# Side-chain requirements at the interface of a nanobody and a C40 family peptidase

The target is a C40 family peptidase from Peribacillus, and the sequence considered here may be a single domain of the protein.

Target sequence: MEAASYHTKAIKVAKSELGTKYKTGGISSSGFDCSGLVKYSYQKAGKNLPRTAADIYKIGKKVKSVQKGDLMFFAPNEAKKPTHVAIYIGNNEFIHSSSSKGVSYAKTIIVIESQSILVRSVYNRRKSSLM

The binder is a nanobody (VHH), with the starting sequence: EVQLLESGGGLVQPGGSLRLSCAASGFTSEESNDSWVRQAPGKGPEWVSGIDSDGPKTYYADSVKGRFTISRDNSKNTLYLQMNSLRAEDTAVYYCARVVTDSDDSLRIYRGQGTLVTVSS

Co-folded model of the target and the binder:
Amino acid sequence: MEAASYHTKAIKVAKSELGTKYKTGGISSSGFDCSGLVKYSYQKAGKNLPRTAADIYKIGKKVKSVQKGDLMFFAPNEAKKPTHVAIYIGNNEFIHSSSSKGVSYAKTIIVIESQSILVRSVYNRRKSSLM
Amino acid sequence: EVQLLESGGGLVQPGGSLRLSCAASGFTSEESNDSWVRQAPGKGPEWVSGIDSDGPKTYYADSVKGRFTISRDNSKNTLYLQMNSLRAEDTAVYYCARVVTDSDDSLRIYRGQGTLVTVSS
Repeated sequence: MEAASYHTKAIKVAKSELGTKYKTGGISSSGFDCSGLVKYSYQKAGKNLPRTAADIYKIGKKVKSVQKGDLMFFAPNEAKKPTHVAIYIGNNEFIHSSSSKGVSYAKTIIVIESQSILVRSVYNRRKSSLM
Repeated sequence: EVQLLESGGGLVQPGGSLRLSCAASGFTSEESNDSWVRQAPGKGPEWVSGIDSDGPKTYYADSVKGRFTISRDNSKNTLYLQMNSLRAEDTAVYYCARVVTDSDDSLRIYRGQGTLVTVSS
């Protein structure tokens, strides 16, 4: 069975960058901004994403629950234009590039309590027509 | 309305066992990521264990691995935490938490009132 390999590989790529510094406009191992890490990780996994958090959100697909590889979008009030994006990696954790810590983990439940978070998938989560 | 009700807490001696239950009602989604979170006196909340919507895979904080087992019975809409080999440092209020994505793509967290576990000789 062909697994949904995009998200697994993207997570591995993002984890390999733990500790890499934040850099506005950054899209490489020399430094990442939030959407730069996401784009880099998925590009290495074979999926080309738009450059900004807002544009990635627009091409994502609705999901009923957050699963590994899904993207978490942080949008202050009104939830109209996300300003930050992270990759959910399971186990109540997400990985992102933040201005204070660079590429780092954070706990999903703690962040949900304090911020409005939207979720979209940028990969095929299920094969509805297969066994 | 989504409601979560924890039960099964109590006073137990070190080395003892307890089984916590979390009964859920009023679904807002077919799928959820479920967790146990605890808060000891004077400490911040600590995530203990989780089970995500996409499978039977379970996750544990290092402090409880090998001693605690999370499980879920979908037919009863109930989450469980089997706690074995309890230690004084496991003393805390234990909360279940259910995370879902609503129709507006927003994450929502639902949490019960908690059940107290006291491990003391």

Residues are numbered sequentially along each chain, not by an antibody scheme. The site on the target includes a loop from Lys62 to Lys68, a patch from Tyr88 to Asn92, a helical surface bearing Ile109, Ile112 and Glu113, and a strand from Ser116 to Arg120. All complexes are modeled, and all binding outcomes are predictions rather than measurements. Each mutant is compared with the working design, the best sequence up to that point.

## CDR1 and CDR3 along the target's loop and strand

The first mutant changes glutamate 31 to tyrosine in CDR1, where the glutamate hydrogen-bonds to target Ser65. The predicted verdict is detrimental, and the starting design is retained. The mutant cannot be placed reliably on the target, so the cause is uncertain, but a bulky ring may be a poor substitute for a flexible hydrogen-bond acceptor.

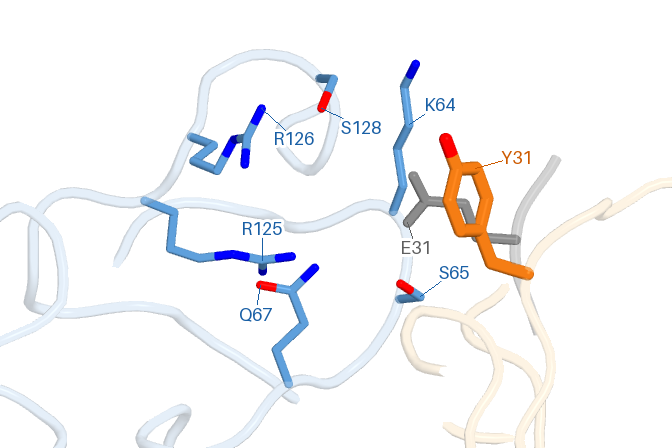
Glutamate 31 to tyrosine, with the old side chain in gray, the new one in orange and target residues, including Lys64, Ser65 and Gln67, in blue. In every panel, a dashed line is a polar contact in that particular model; some don't hold up in repeat predictions, and the text doesn't count them.

In CDR3, aspartate 105 to proline is paired with leucine 107 to valine. Asp105 forms a salt bridge with target Arg120, hydrogen-bonds to Tyr57, rests against Lys62 and pairs its backbone with that of Val119. Leu107 lies among target Val66, Ile112, Ile117 and Val119, with a main-chain hydrogen bond to Ile117. When introduced together, the mutations are predicted to impair binding severely, and neither is kept. No dependable complex emerges. Proline lacks both a charge and a backbone amide hydrogen, while valine has less reach than leucine, so either could be responsible.

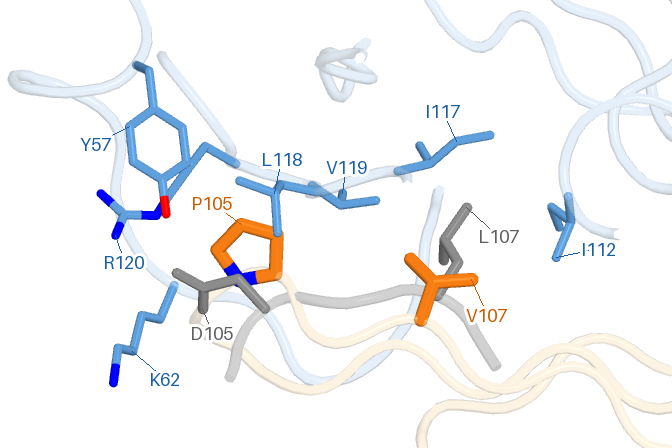
Aspartate 105 to proline and leucine 107 to valine, overlaid on the earlier pose beside target Ile112, Ile117, Val119 and Arg120.

Glutamate 31 to lysine and, in CDR2, serine 53 to lysine replace two hydrogen-bond partners of target Ser65. With these mutations, the binder is expected to bind far less avidly, and both are discarded. The model leaves the new contacts unresolved. Two long, positive side chains plausibly sit badly beside a target loop that carries lysines of its own.

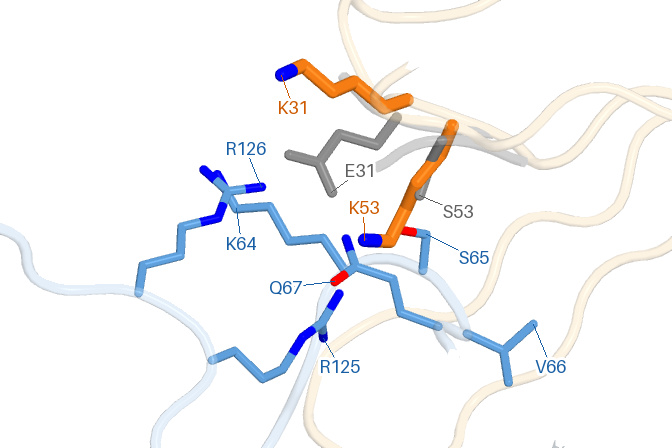
Glutamate 31 to lysine and serine 53 to lysine, overlaid on the earlier pose near target Lys64, Ser65 and Gln67.

Another mutant combines aspartate 105 to asparagine with serine 106 to aspartate, shifting a negative charge from the partner of target Arg120 to a position that only grazes target Ile117 and Leu118. The computed verdict is strongly detrimental, and the working design stands. Although the bound geometry is uncertain, the result suggests that a neighboring charge cannot replace the salt bridge, or that aspartate is itself unwelcome beside these nonpolar residues.

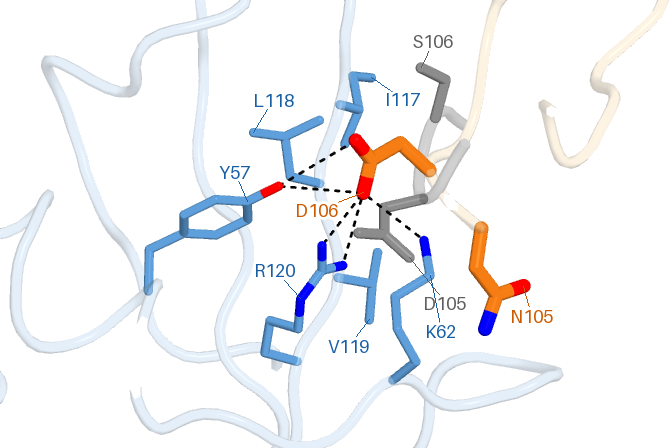
Aspartate 105 to asparagine and serine 106 to aspartate, with target Tyr57, Lys62, Leu118 and Arg120.

Serine 106 to aspartate recurs alongside aspartate 105 to isoleucine and tyrosine 59 to threonine. The first two positions face the target strand, while Tyr59, in CDR2, hydrogen-bonds to target Lys68 and leans on Asn91. In this binder, the combination greatly impairs predicted binding and is set aside. It yields no trustworthy structure. Loss of the Arg120 salt bridge is again a candidate cause, but cannot be separated from the other changes.

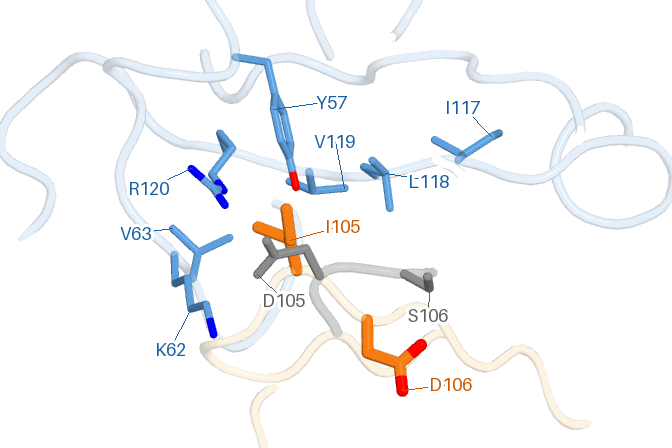
Aspartate 105 to isoleucine and serine 106 to aspartate, overlaid on the earlier pose with target Lys62, Leu118 and Arg120.

Glutamate 31 to histidine, serine 106 to isoleucine and leucine 107 to tryptophan alter, respectively, the partner of target Ser65, the light contact with the strand and the side chain lodged by target Ile112 and Ile117. The modeled binder may well bind much less avidly, and the mutations are dropped. Its orientation is undetermined. Tryptophan could be too large for the space leucine occupies, though the other mutations may contribute.

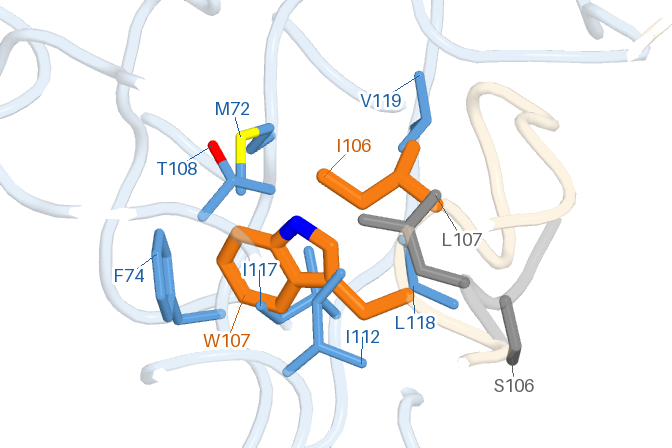
Leucine 107 to tryptophan and serine 106 to isoleucine, overlaid on the earlier pose among target Met72, Ile112, Ile117 and Val119.

The next mutant joins aspartate 54 to histidine and tyrosine 59 to threonine in CDR2 with threonine 101 to glutamine in CDR3. Asp54 lies against target Gln67, and Tyr59 contacts target Lys68 and Asn91. Thr101 touches target Val63 and Lys64, sharing a backbone hydrogen bond with the latter. The prediction is strongly unfavorable, leaving the working design unchanged. Without a reliable complex, the loss cannot be traced to any one position.

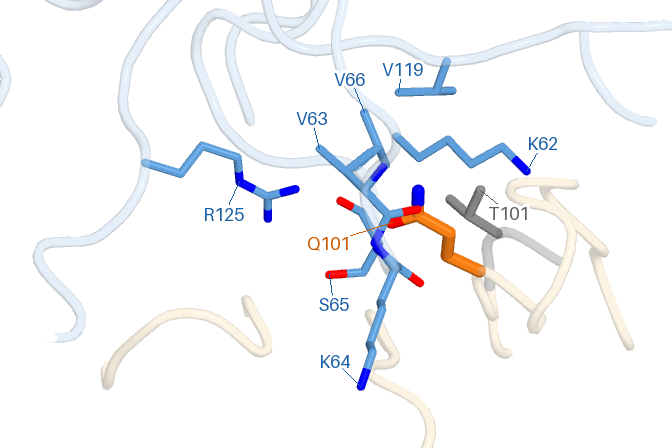
Threonine 101 to glutamine, overlaid on the earlier pose beside target Val63, Lys64, Val66 and Val119.

Leucine 107 to valine is then made alone, at the contact with target Val66, Ile112, Ile117 and Val119. This single mutation is predicted to impair binding severely, so leucine stays. No convincing binding mode is found. Valine is also hydrophobic, but it is shorter and branches next to the backbone, and probably cannot fill the same space. It could alone account for the earlier result with proline 105.

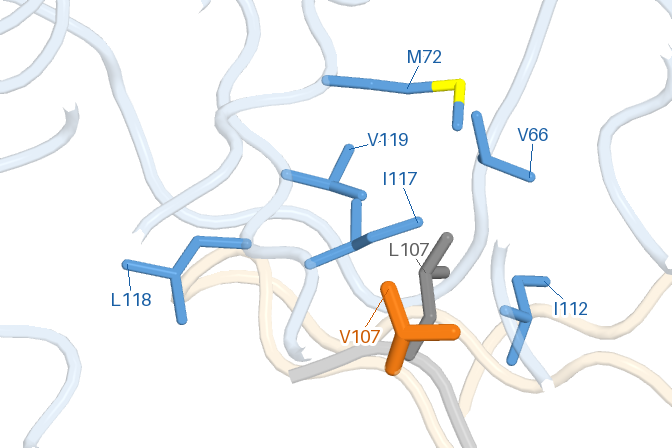
Leucine 107 to valine, overlaid on the earlier pose among target Val66, Ile112, Ile117 and Val119.

## CDR2 opposite target Gln67 and Lys68

Aspartate 54 to lysine reverses the charge of the binder residue resting on target Gln67. With lysine here, the binder is expected to bind far less avidly, and aspartate is retained. The lysine's contacts cannot be established, but repulsion from nearby target Lys68 is a reasonable inference.

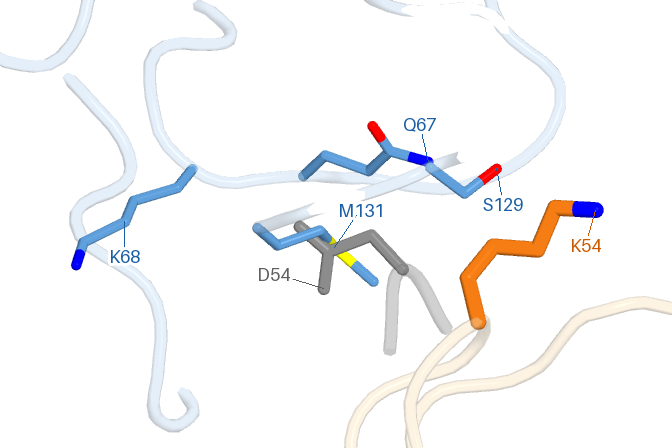
Aspartate 54 to lysine, with target Gln67 and Lys68.

Lysine 57 to glutamate reverses another CDR2 charge, at a position close to target Lys68. The predicted verdict is beneficial, and this mutant becomes the working design. Glu57 forms a salt bridge with Lys68, so the gain most likely comes from turning a repulsion between like charges into an attraction.

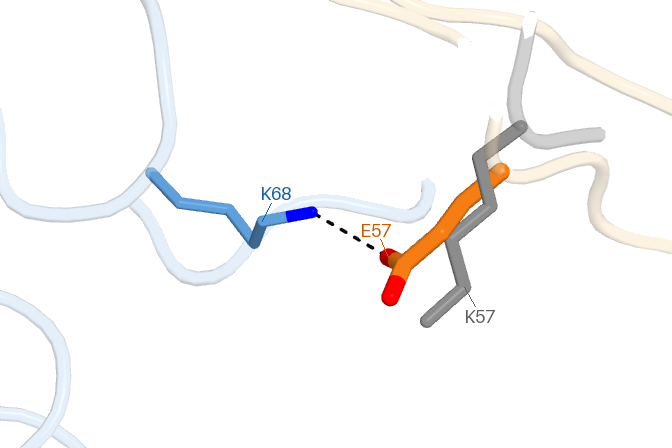
Lysine 57 to glutamate, with target Lys68.

## The surfaces around target Val66 and Asn92

Threonine 28 to lysine and serine 35 to glycine in CDR1 accompany threonine 101 to leucine. Thr28 has no persistent target contact, Ser35 only brushes target Ile109, and Thr101 lies along target Val63 and Lys64. When introduced together, the mutations improve predicted binding, and all three are carried forward.

Leu101 contacts target Val63, Ser65, Val66 and Val119, without the backbone bond to Lys64, while Lys28 and Gly35 make no lasting contact. Elsewhere, binder Asn33 and Trp47 gain hydrogen bonds to target Tyr88 and Asn91, respectively, and some contacts lapse, including the bond from binder Ser53 to target Ser65. Burial of leucine among three valines is a plausible source of the gain, although this mutant does not isolate it.

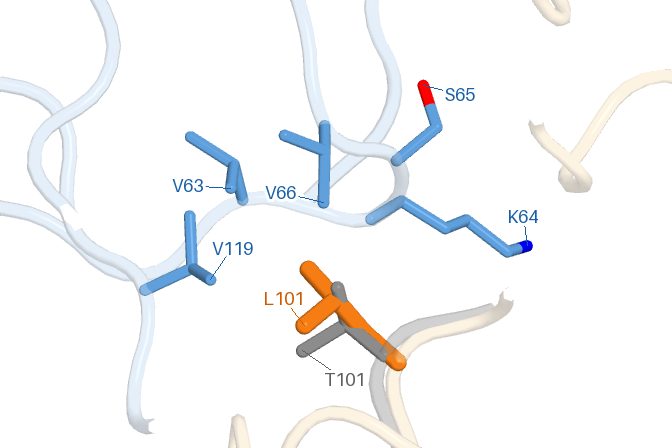
Threonine 101 to leucine, with target Val63, Ser65, Val66 and Val119.

Leucine 101 to glutamate next replaces the side chain touching those valines and Ser65. With glutamate, the binder is predicted to bind much less avidly, and leucine remains. The complex is poorly defined. Despite the lysines in the target loop, this position appears to face nonpolar surface, where a carboxylate would lose its water with little compensation.

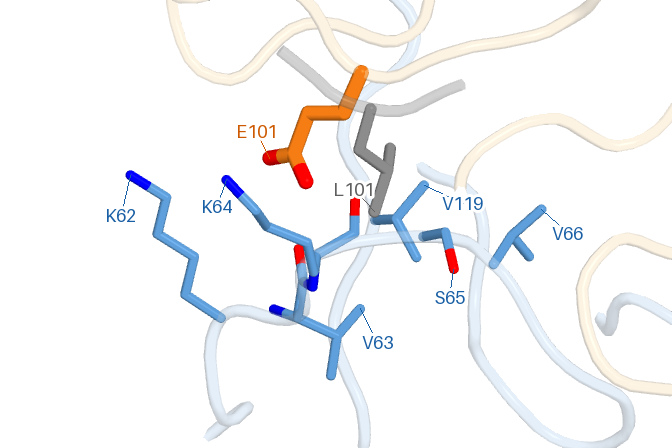
Leucine 101 to glutamate, with target Val63, Lys64, Val66 and Val119.

Asparagine 33 to serine in CDR1 and aspartate 52 to serine in CDR2 are combined with serine 106 to aspartate. Asn33 hydrogen-bonds to target Tyr88, Asn92 and the Val66 backbone. Asp52 bonds to target Tyr88 and the Asn91 backbone and lies against Gly90, while Ser106 skims the strand. The computed verdict is strongly detrimental, and none is adopted. No stable arrangement is predicted. The serines may be too short to maintain the polar network, but Asp106, present in two earlier unfavorable mutants, may share the blame.

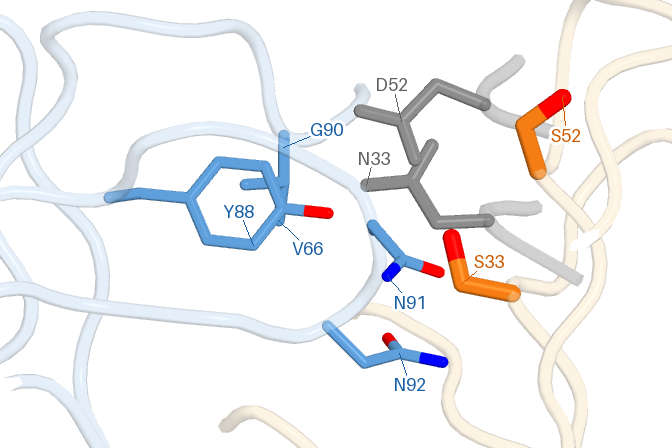
Asparagine 33 to serine and aspartate 52 to serine, with target Val66, Tyr88, Asn91 and Asn92.

Glycine 35 to serine restores the original residue at a position now without steady contact, while leucine 101 to isoleucine reshapes the side chain facing the target valines. In this binder, the pair improves predicted binding and enters the working design.

Ile101 keeps the same partners as leucine, and Ser35 hydrogen-bonds to target Asn92. Binder Ser53 gains a bond to the target Val66 backbone, whereas Asn33 loses its bond to target Tyr88 and Trp47 its contacts with target Asn91 and Asn92. The benefit could reflect the new hydrogen bonds, a closer fit of isoleucine, or both.

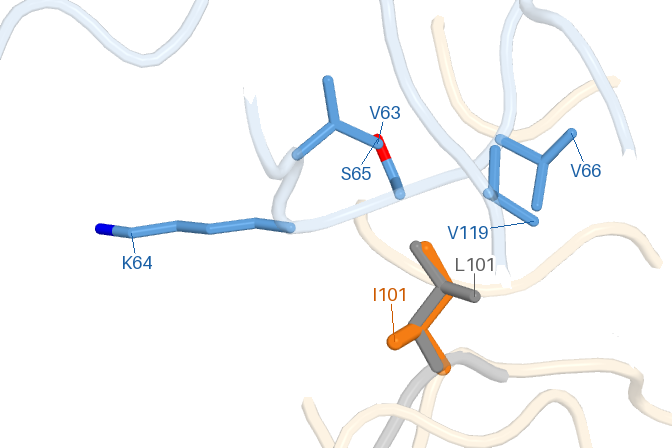
Leucine 101 to isoleucine, with target Val63, Ser65, Val66 and Val119.

Valine 99 to threonine exchanges a methyl group for a hydroxyl in a CDR3 residue that now rests against target Asn92. With threonine, the modeled binder may well bind less avidly, so valine is kept. Thr99 has no persistent target contact. Binder Asn33 and Asp52 gain hydrogen bonds to target Tyr88, but Asn33 loses its bond to target Asn92, Ser53 its bond to target Val66, and binder Ile109 its contact with target Glu113. Since the two side chains are similar in shape, valine's nonpolar character probably matters.

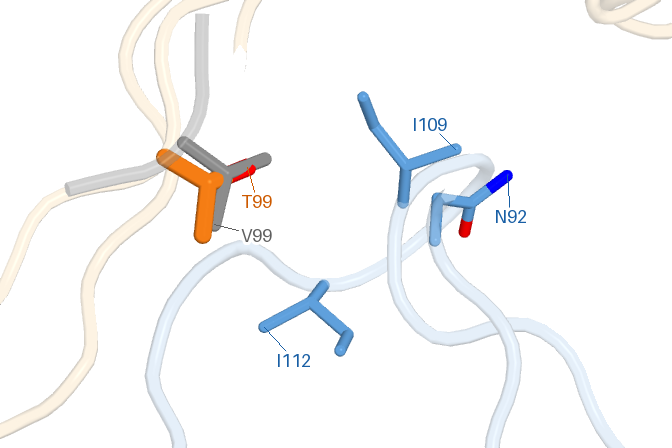
Valine 99 to threonine, with target Asn92, Ile109 and Ile112.

Glutamate 30 to serine is combined with asparagine 33 to arginine and aspartate 52 to serine. Glu30 scarcely reaches target Ser65, Asn33 bonds to target Val66 and Asn92, and Asp52 bonds to the target Asn91 backbone. The predicted verdict is strongly detrimental, and the working design is unchanged. The mutant cannot be positioned with confidence. Arginine may crowd a space suited to asparagine, and serine may fall short of Asn91, but neither is tested alone.

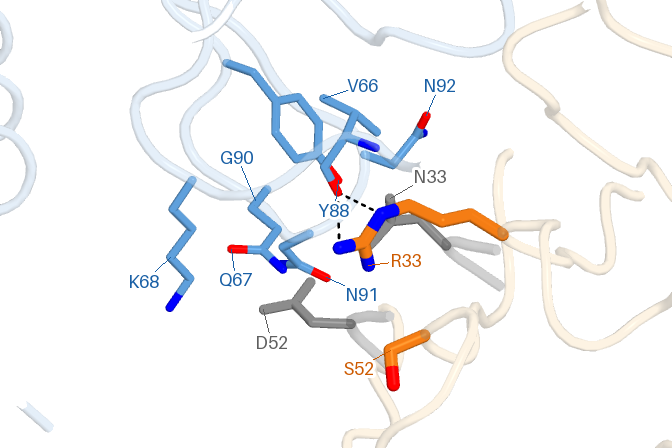
Asparagine 33 to arginine and aspartate 52 to serine, with target Val66, Tyr88, Asn91 and Asn92.

## The interface as a whole

The best design differs from the start by threonine 28 to lysine, lysine 57 to glutamate and threonine 101 to isoleucine. It is predicted to bind far better than the starting design, and its interface is modeled with confidence.

Final sequence: EVQLLESGGGLVQPGGSLRLSCAASGFKSEESNDSWVRQAPGKGPEWVSGIDSDGPETYYADSVKGRFTISRDNSKNTLYLQMNSLRAEDTAVYYCARVVIDSDDSLRIYRGQGTLVTVSS

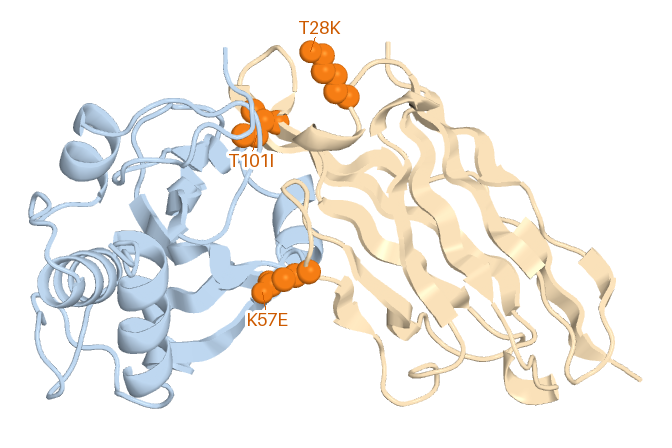
The final complex, with the target in pale blue, the binder in pale orange and side chains that differ from the start as orange spheres.

The predictions favor a binder whose CDR3 presents well-fitted aliphatic side chains: isoleucine or leucine at 101 against the target valines, leucine at 107 against target Ile112 and Ile117, and valine at 99. Binder Ile109 covers the target helix, though it is never varied. Around these contacts, the predictions favor acidic residues, with glutamate at 57 opposite target Lys68, aspartate at 54 beside target Gln67 and, judging only from combined mutations, aspartate at 105 opposite target Arg120.

Compact polar residues at binder positions 33, 35, 52 and 53 supply hydrogen bonds to target Val66, Asn91 and Asn92, although their individual contributions are unresolved. Glutamate is preferred to tyrosine at 31, and Lys28 has no demonstrated role. The predictions disfavor lysine at 54 or 57, a negative charge at 101, a hydroxyl at 99 and a shorter side chain at 107.